# A nanobody against the helix and strand surface of HypA

The binder covers a patch of HypA where a helix lies beside a β-strand. The strand offers backbone groups for hydrogen bonding, while the helix presents a mixture of hydrophobic and charged side chains. The target, from Eubacteriales, is a hydrogenase maturation factor.

Target sequence: MHELAITQSILDIAEKVAREHGATRVKTVHIKLGEYSGVVPQCVQDYFDVISQGTIAQGAVLDIQRLPVVIHCEDCNQDSQIDRRHVRCPQCGSTHLKLIQGREFYIESLEVD

Starting nanobody: QWQLVESGGGLVQAGGSLRLSCTASGFTLSSSDVGWYRQTAGNEREWVAFIYGGGRTTYADSVKGRFTISRDNAKNTVYLQMNSLKPEDTAVYYCAAYFLDGTPSRLIIHVYWGQGTPVTVSS

In silico complex, binder last:
């Protein structure tokens, strides 16, 4: 459900940006996706292949770059990259964390005709 | 270093107004196409308004007549004037600058996003 809505937003933005710049086809959509976003990349590509049919983005490849989870520990004031499955400061074990990277989901660029 | 910074967000009553600013540092917006987008609680990011480098503007139907996008090249800034605000306008607002790169046979549209500025419209 939410992957479909998010995928629709990607398609809508890609088409709008491409059309406003005079492009007639979208070949590749370069996407940044944070590891802590809850979005499954394969689900996004699968939905996109279906909903893009009949549009200028039909057949476009979604090139999804995963961004690591980075936290700021409020107990020891260190920034650390962590695994999304083990949300603790690796330095001191604290759970008093501020997420500073990992929730991103946006289009970085389009390759077009 | 290249940055886009949005400002001007906040809490406002329904029917009120806000002016958002999108200021670039490290690069010039004067000839760039710029778009405003907003993202609601469902993580859907939707287009709001677009201004071409040449000054032409376009708007989403949901904001036509209420929102105005404009550019001040001397300040390297694009504005979104939001009037007659409604609770459904509540969102984090992002600006994006677009740059064309590559060759005629391999054109690339780069999109540089700001960090966003939250807007809350209370009823």
């Amino acid at each position: 459900m939410h992957e479909l809505a998010i995928t629709q937003s990607i398609l809508d933005i890609a088409e709008k940006v491409a059309r406003e710049h005079g492009a007639t086809r979208v070949k590749t959509v370069h996407i940044k996706l944070g590891e802590y976003s809850g979005v499954v990349p394969q689900c996004v590509q699968d939905y996109f292949d279906v909903i893009s049919q009949g549009t200028i983005a039909q057949g476009a490849v979604l090139d999804i770059q995963r961004l690591p989870v980075v936290i700021h520990c409020e107990d020891c004031n260190q920034d650390s990259q962590i695994d999304r499955r083990h949300v603790r400061c690796p330095q001191c074990g604290s759970t008093h964390l501020k997420l500073i990277q990992g929730r991103e989901f946006y289009i970085e660029s389009l390759e077009v005709d | 270093q290249w940055q886009l910074v949005e400002s001007g967000g906040g809490l406002v009553q329904a029917g009120g107004s806000l002016r958002l600013s999108c200021t670039a540092s490290g690069f010039t917006l004067s000839s760039s196409d710029v778009g405003w987008y907003r993202q609601t609680a469902g993580n859907e990011r939707e287009w709001v308004a677009f201004i071409y480098g040449g000054g032409r503007t376009t708007y989403a139907d949901s904001v036509k007549g209420r929102f105005t996008i404009s550019r001040d090249n001397a300040k390297n800034t694009v504005y979104l004037q939001m009037n007659s605000l409604k609770p459904e306008d509540t969102a984090v607002y992002y600006c994006a600058a677009y740059f064309l790169d590559g060759t005629p046979s391999r054109l690339i549209i780069h999109v540089y996003w700001g960090q966003g500025t939250p807007v809350t419209v209370s009823s």

Numbering runs sequentially along each chain, without an antibody numbering scheme. At the start, the binder's CDR3 loop pairs with the target strand and reaches the helix, which CDR1, CDR2 and several framework residues also touch. Each round alters the current lead, the best design so far. All structures and changes in binding here are computed, not measured.

## Round 1: I109L

If I109L is made, binding is likely to be far poorer. Binder I109 packs against target V17, H21, L110 and V112, and its backbone hydrogen-bonds to L110. The leucine variant cannot be placed reliably on the target. Since the two side chains are the same size, the position of the branch probably matters.

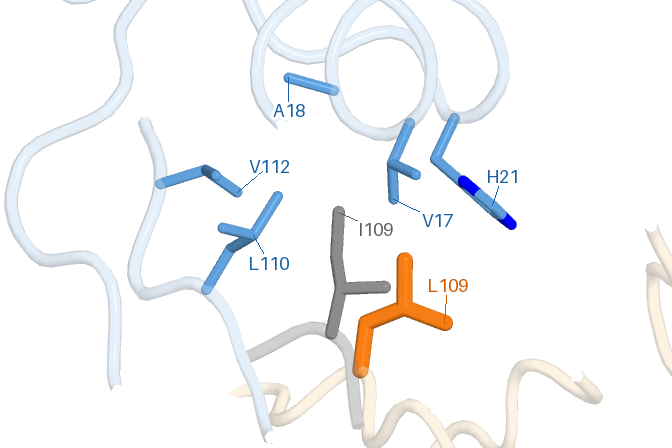
I109L laid onto the earlier pose, with the old side chain gray, the new one orange, and target V17, A18, H21, L110 and V112 blue. In every panel, a dashed line is a polar contact in that particular model; the description keeps to bonds found in a majority of the models.

## Round 2: Y52W+I109F

Predicted binding after Y52W+I109F is far worse than that of the current lead. Binder Y52 hydrogen-bonds to the side chain and backbone of target E20. Tryptophan lacks its hydroxyl, and phenylalanine adds bulk at 109. No dependable complex emerges, and either substitution could be responsible.

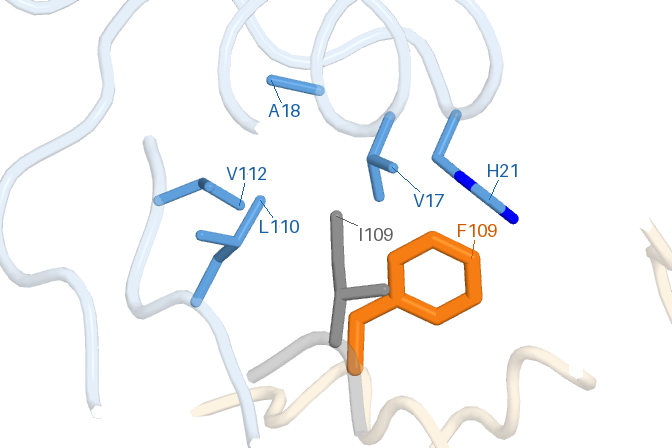
I109F laid onto the earlier pose, beside target V17, H21, L110 and V112.

## Round 3: D33I

Adding D33I should make binding tighter, and this variant becomes the current lead. In CDR1, the aspartate hydrogen-bonds to target H21. Isoleucine gives up that bond but rests against both E20 and H21. Replacing a negative charge near E20 with nonpolar surface plausibly repays the loss.

Contacts also shift elsewhere. Binder E44, R45 and W47 gain target F105, Y106 and I13, respectively, while binder Y37, W47 and F50 lose I13, K16 and E20.

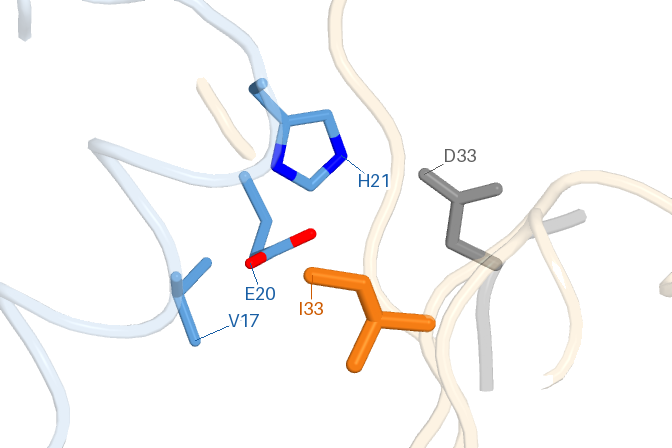
D33I with target V17, E20 and H21.

## Round 4: I109F

With I109F alone, binding is likely to be much poorer. The isoleucine, which now also reaches target A18, sits between helix and strand. The variant has no trustworthy pose, suggesting that a rigid ring fits this space badly even with binder Y52 intact.

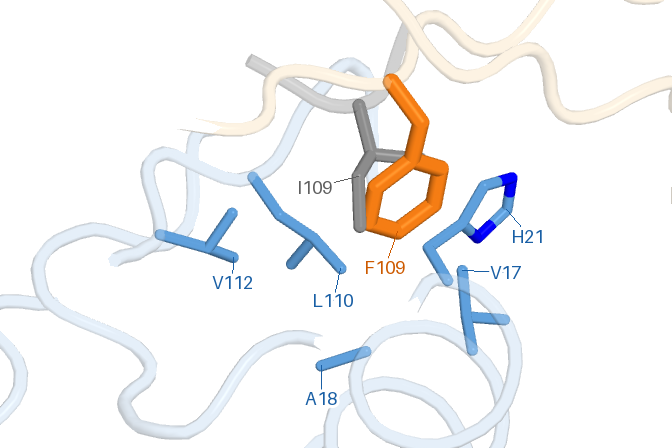
I109F overlaid on the earlier pose, among target V17, A18, H21, L110 and V112.

## Round 5: F99Y

After F99Y, modelled binding falls far below that of the current lead. Binder F99 only grazes target H21, and tyrosine makes no lasting contact. The binder loses its E44, R45 and I109 contacts with target F105, Y106 and A18, while its Y37 and W47 regain I13 and K16. These shifts do not clearly explain so large a drop.

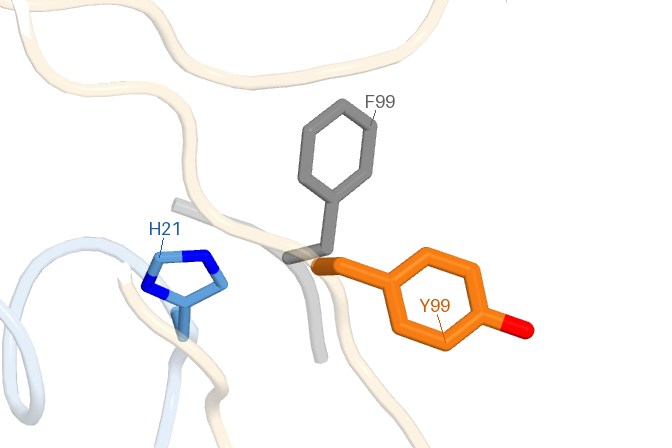
F99Y near target H21.

## Round 6: L100N+I109N

Introducing L100N+I109N should weaken binding greatly. Binder L100 and I109 both lie against target H21, and the double asparagine variant finds no convincing placement. Burying a polar amide among the nonpolar neighbours of 109 is probably costly, though the two effects cannot be separated.

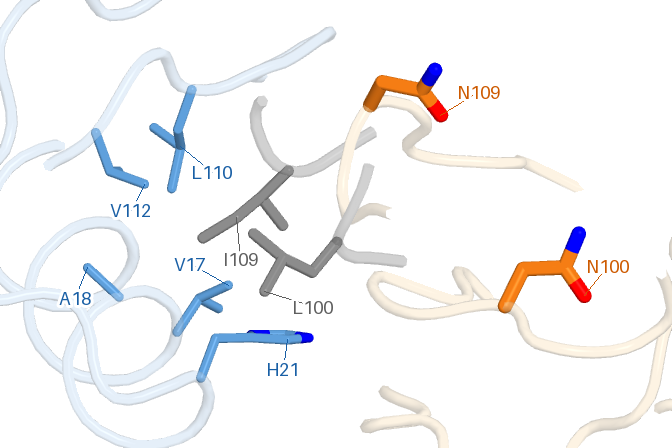
L100N+I109N laid onto the earlier pose, with target V17, H21, L110 and V112.

## Round 7: T58E

If T58E is made, binding is likely to improve, and the substitution is carried forward. The CDR2 threonine has no persistent partner, whereas glutamate forms a salt bridge with target K16. The longer, negative side chain appears to reach a positive charge on the helix without disturbing other contacts.

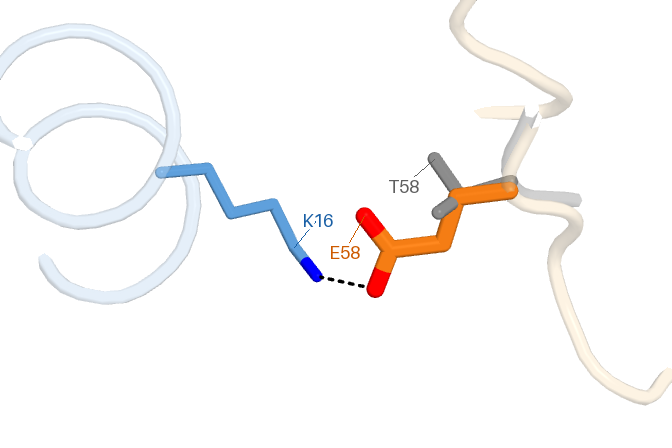
T58E with target K16.

## Round 8: R106K+V111L

Computed binding after R106K+V111L is much worse than that of the current lead. Binder R106 forms a salt bridge with target E111, while binder V111 touches target I107 and E108 and pairs with the E108 backbone. The variant's pose is uncertain. Lysine keeps the charge, so losing a β-branched, strand-favoring valine is a plausible cause, but it is not isolated.

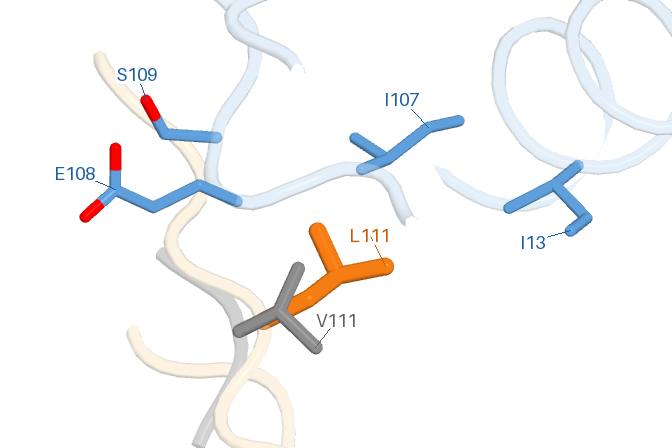
V111L with target I13, I107, E108 and S109.

## Round 9: I108W

Adding I108W should make binding weaker. Binder I108 merely brushes target S109, L110 and E111, whereas tryptophan leans on target H30 and E111. The added contact does not explain the loss; the large ring may be awkward to accommodate beside the paired strands.

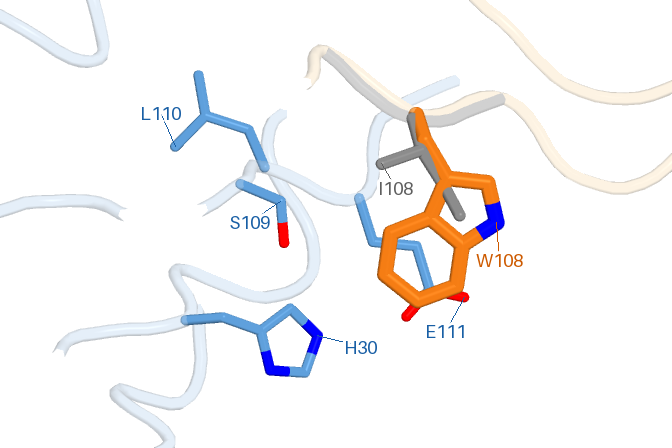
I108W with target H30, S109, L110 and E111.

## Round 10: I109Y+H110K

With I109Y+H110K, binding is likely to be far poorer. Binder H110 only skims target E108 and S109, while I109 is closely surrounded. The variant cannot be positioned with confidence. Tyrosine probably meets the same difficulty as phenylalanine, although the lysine may contribute.

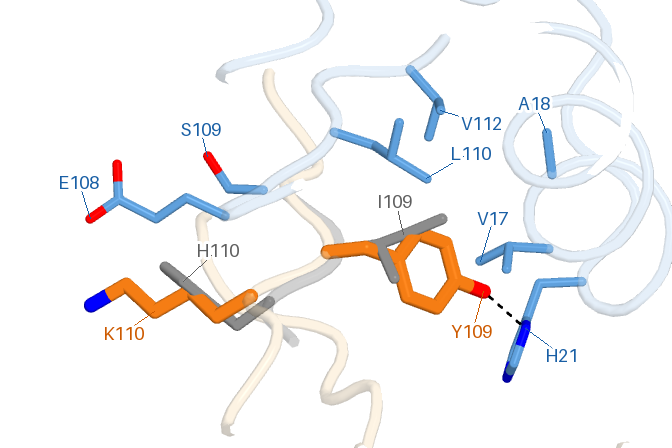
I109Y+H110K laid onto the earlier pose, with target V17, H21, E108, S109, L110 and V112.

## Round 11: I33V

Predicted binding after I33V is on par with that of the current lead, which keeps I33. Valine loses contact with target V17 but retains E20 and H21. A small branched hydrophobe seems sufficient here.

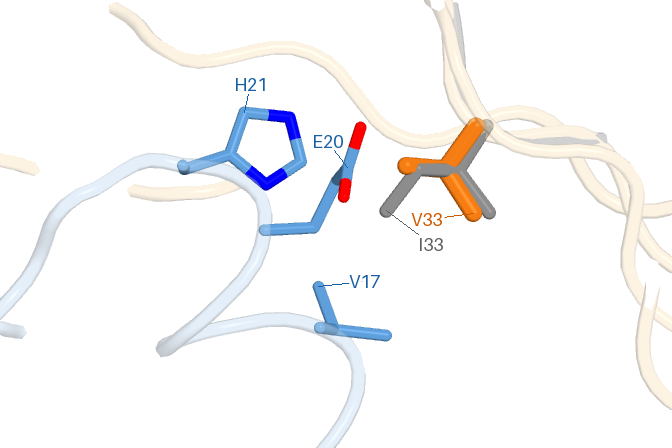
I33V with target V17, E20 and H21.

## Round 12: G53L

Adding G53L should leave binding about the same, so glycine stays. Both residues make only glancing contact with target E20, and the extra hydrophobic surface apparently finds little to cover.

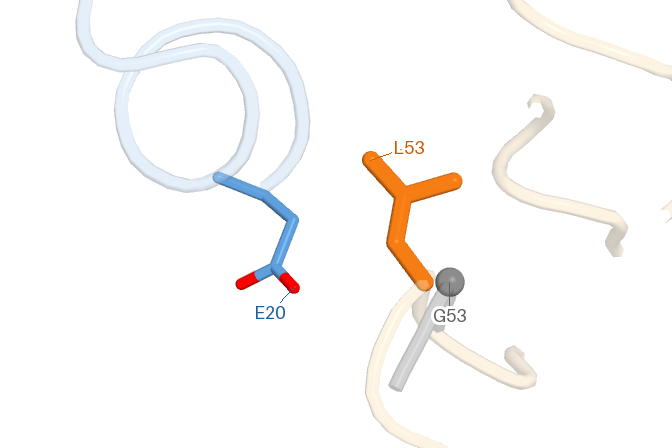
G53L near target E20.

## Round 13: G102R+L107S

If G102R+L107S is made, binding is likely to be better, and both substitutions join the current lead. Binder G102 has no regular contact, while arginine lightly touches target H21. Serine at 107 keeps the leucine's backbone hydrogen bond and contact with target V112, so a large hydrophobe seems unnecessary there. The contacts do not explain the gain, and neither substitution can take sole credit.

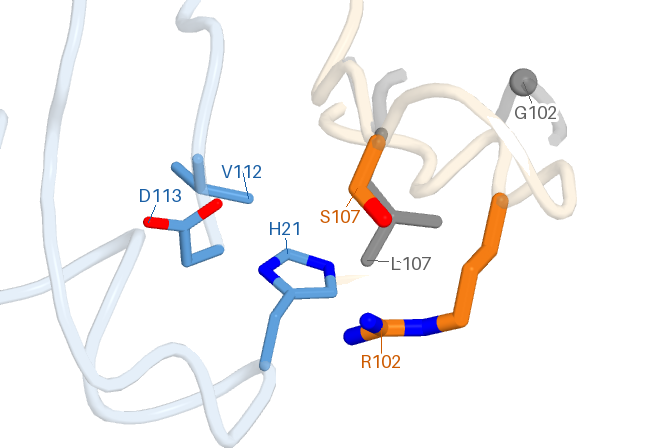
G102R+L107S with target H21, V112 and D113.

## Round 14: F99Y

On this background, modelled binding after F99Y matches that of the current lead, and F99 is retained. Neither ring holds a steady contact with the target. The contrast with round 5 suggests that a substitution's effect can depend on the rest of the binder.

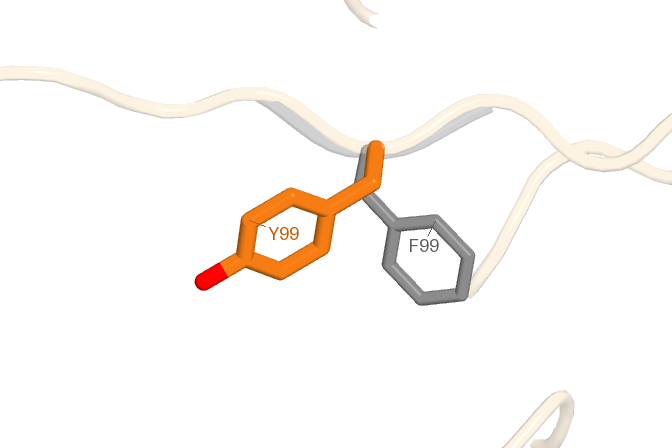
F99Y, with no target residue close enough to be drawn.

## Round 15: I33Y+R106K

Introducing I33Y+R106K should make binding much weaker. Tyrosine keeps target E20 and H21, but both it and binder F50 lose V17. Binder R106 now has no stable partner, and lysine forms a salt bridge with target E111. That gain makes crowding by the tyrosine the likelier problem, although R106K, also present in round 8, is not cleared.

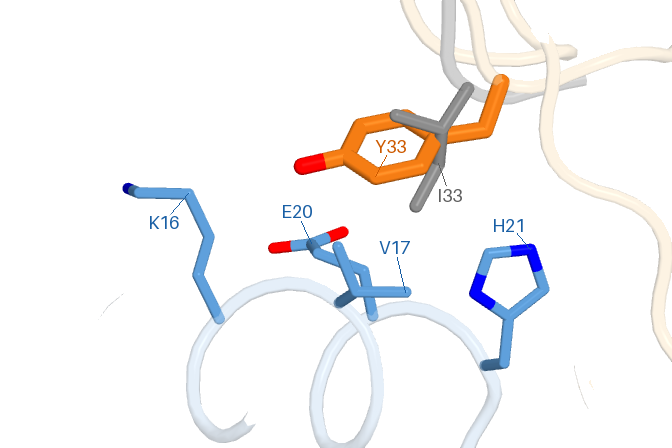
I33Y with target K16, V17, E20 and H21.

## Round 16: I33V+I109K

With I33V+I109K, binding is likely to be far poorer. No reliable pose shows the new contacts, but I33V alone was neutral, which points to the lysine. It would put a charge where isoleucine meets target V17, L110 and V112, none of whose side chains can compensate for it.

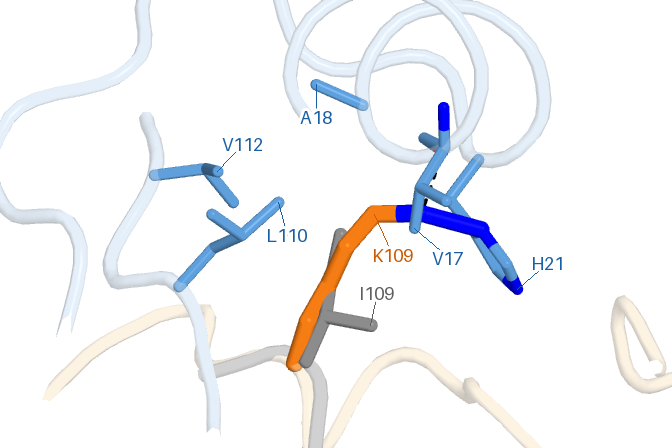
I109K laid onto the earlier pose, among target V17, A18, H21, L110 and V112.

## Round 17: I108L+I109V

Expected binding after I108L+I109V is worse than that of the current lead. Leucine at 108 sits more firmly against target S109 and E111. Valine at 109 keeps target V17, H21 and the backbone bond to L110, but loses packing against L110 and V112. It may be too short to span helix and strand, though the leucine could share the blame.

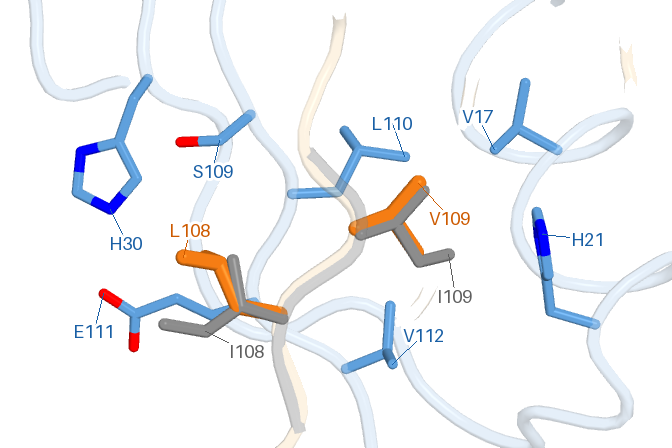
I108L+I109V with target V17, H21, S109, L110, E111 and V112.

## Round 18: I108T

Adding I108T should make little difference to binding, and I108 stays. In place of isoleucine's faint contacts, threonine touches target E111 and hydrogen-bonds to it. Such a bond may gain little because water can satisfy the same groups.

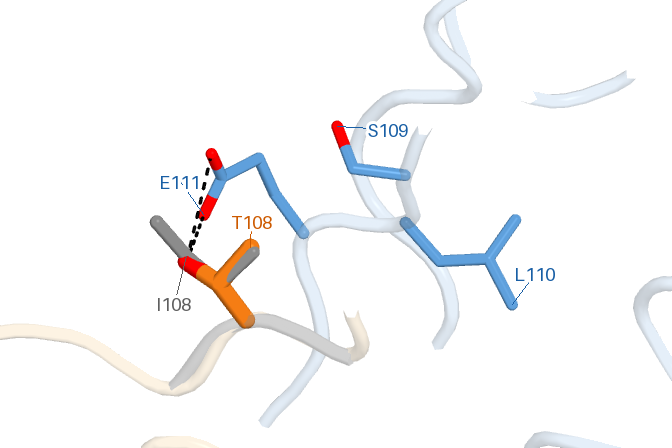
I108T with target S109, L110 and E111.

## Round 19: R106S+S107N

If R106S+S107N is made, binding is likely to be comparable, and the current lead stands. Neither residue at binder 106 engages the target steadily. Asparagine at 107 preserves the contact and backbone bond with target V112, consistent with a position that works mainly through its backbone.

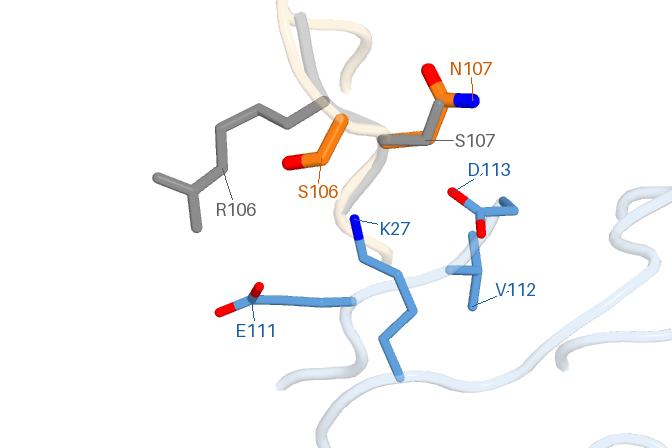
R106S+S107N with target K27, E111, V112 and D113.

## The resulting design

The best design overall comes from round 13 and carries D33I+T58E+G102R+L107S. It is predicted to bind far better than the start, with a confidently modelled interface.

Final sequence: QWQLVESGGGLVQAGGSLRLSCTASGFTLSSSIVGWYRQTAGNEREWVAFIYGGGRTEYADSVKGRFTISRDNAKNTVYLQMNSLKPEDTAVYYCAAYFLDRTPSRSIIHVYWGQGTPVTVSS

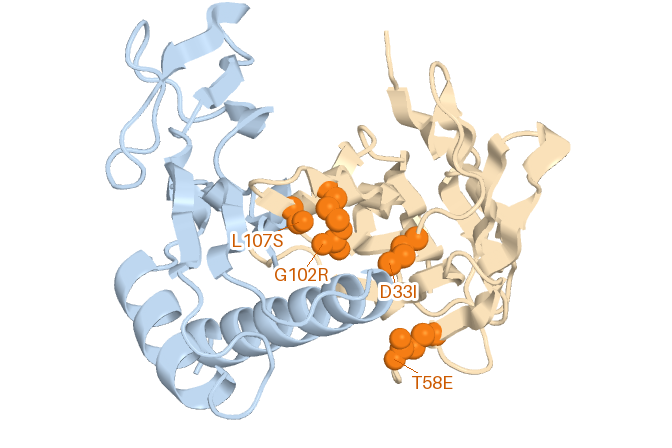
The whole final complex, with the target pale blue, the binder pale orange, and side chains that differ from the start as orange spheres.

## What HypA wants from a binder

The predictions favor a CDR3 that pairs with the target strand, with the backbones of binder 107, 109 and 111 bonded to target V112, L110 and E108. Isoleucine is preferred at 109, where it spans helix and strand. Leucine and phenylalanine each fare much worse alone, and every pair that puts a polar, charged or shorter residue there also loses ground. Valine is the safer choice at binder 111, while 107 accepts serine or asparagine. Position 108 accepts isoleucine or threonine, but tryptophan is best avoided.

Along the helix, the predictions favor isoleucine or valine at binder 33, against target E20 and H21, over aspartate and probably tyrosine. They also favor glutamate at binder 58, opposite target K16. In the final model, binder R56 forms a salt bridge with target E20, and binder Y37, W47, F50, Y52, Y98 and L100 cover the helix. Framework E44, R45 and W113 meet the strand around target F105 and Y106. Most of these supporting positions are not varied, so their individual worth is unknown.

G102R and L107S are favored as a pair. At peripheral positions such as binder 53 and 108, extra bulk brings no predicted benefit.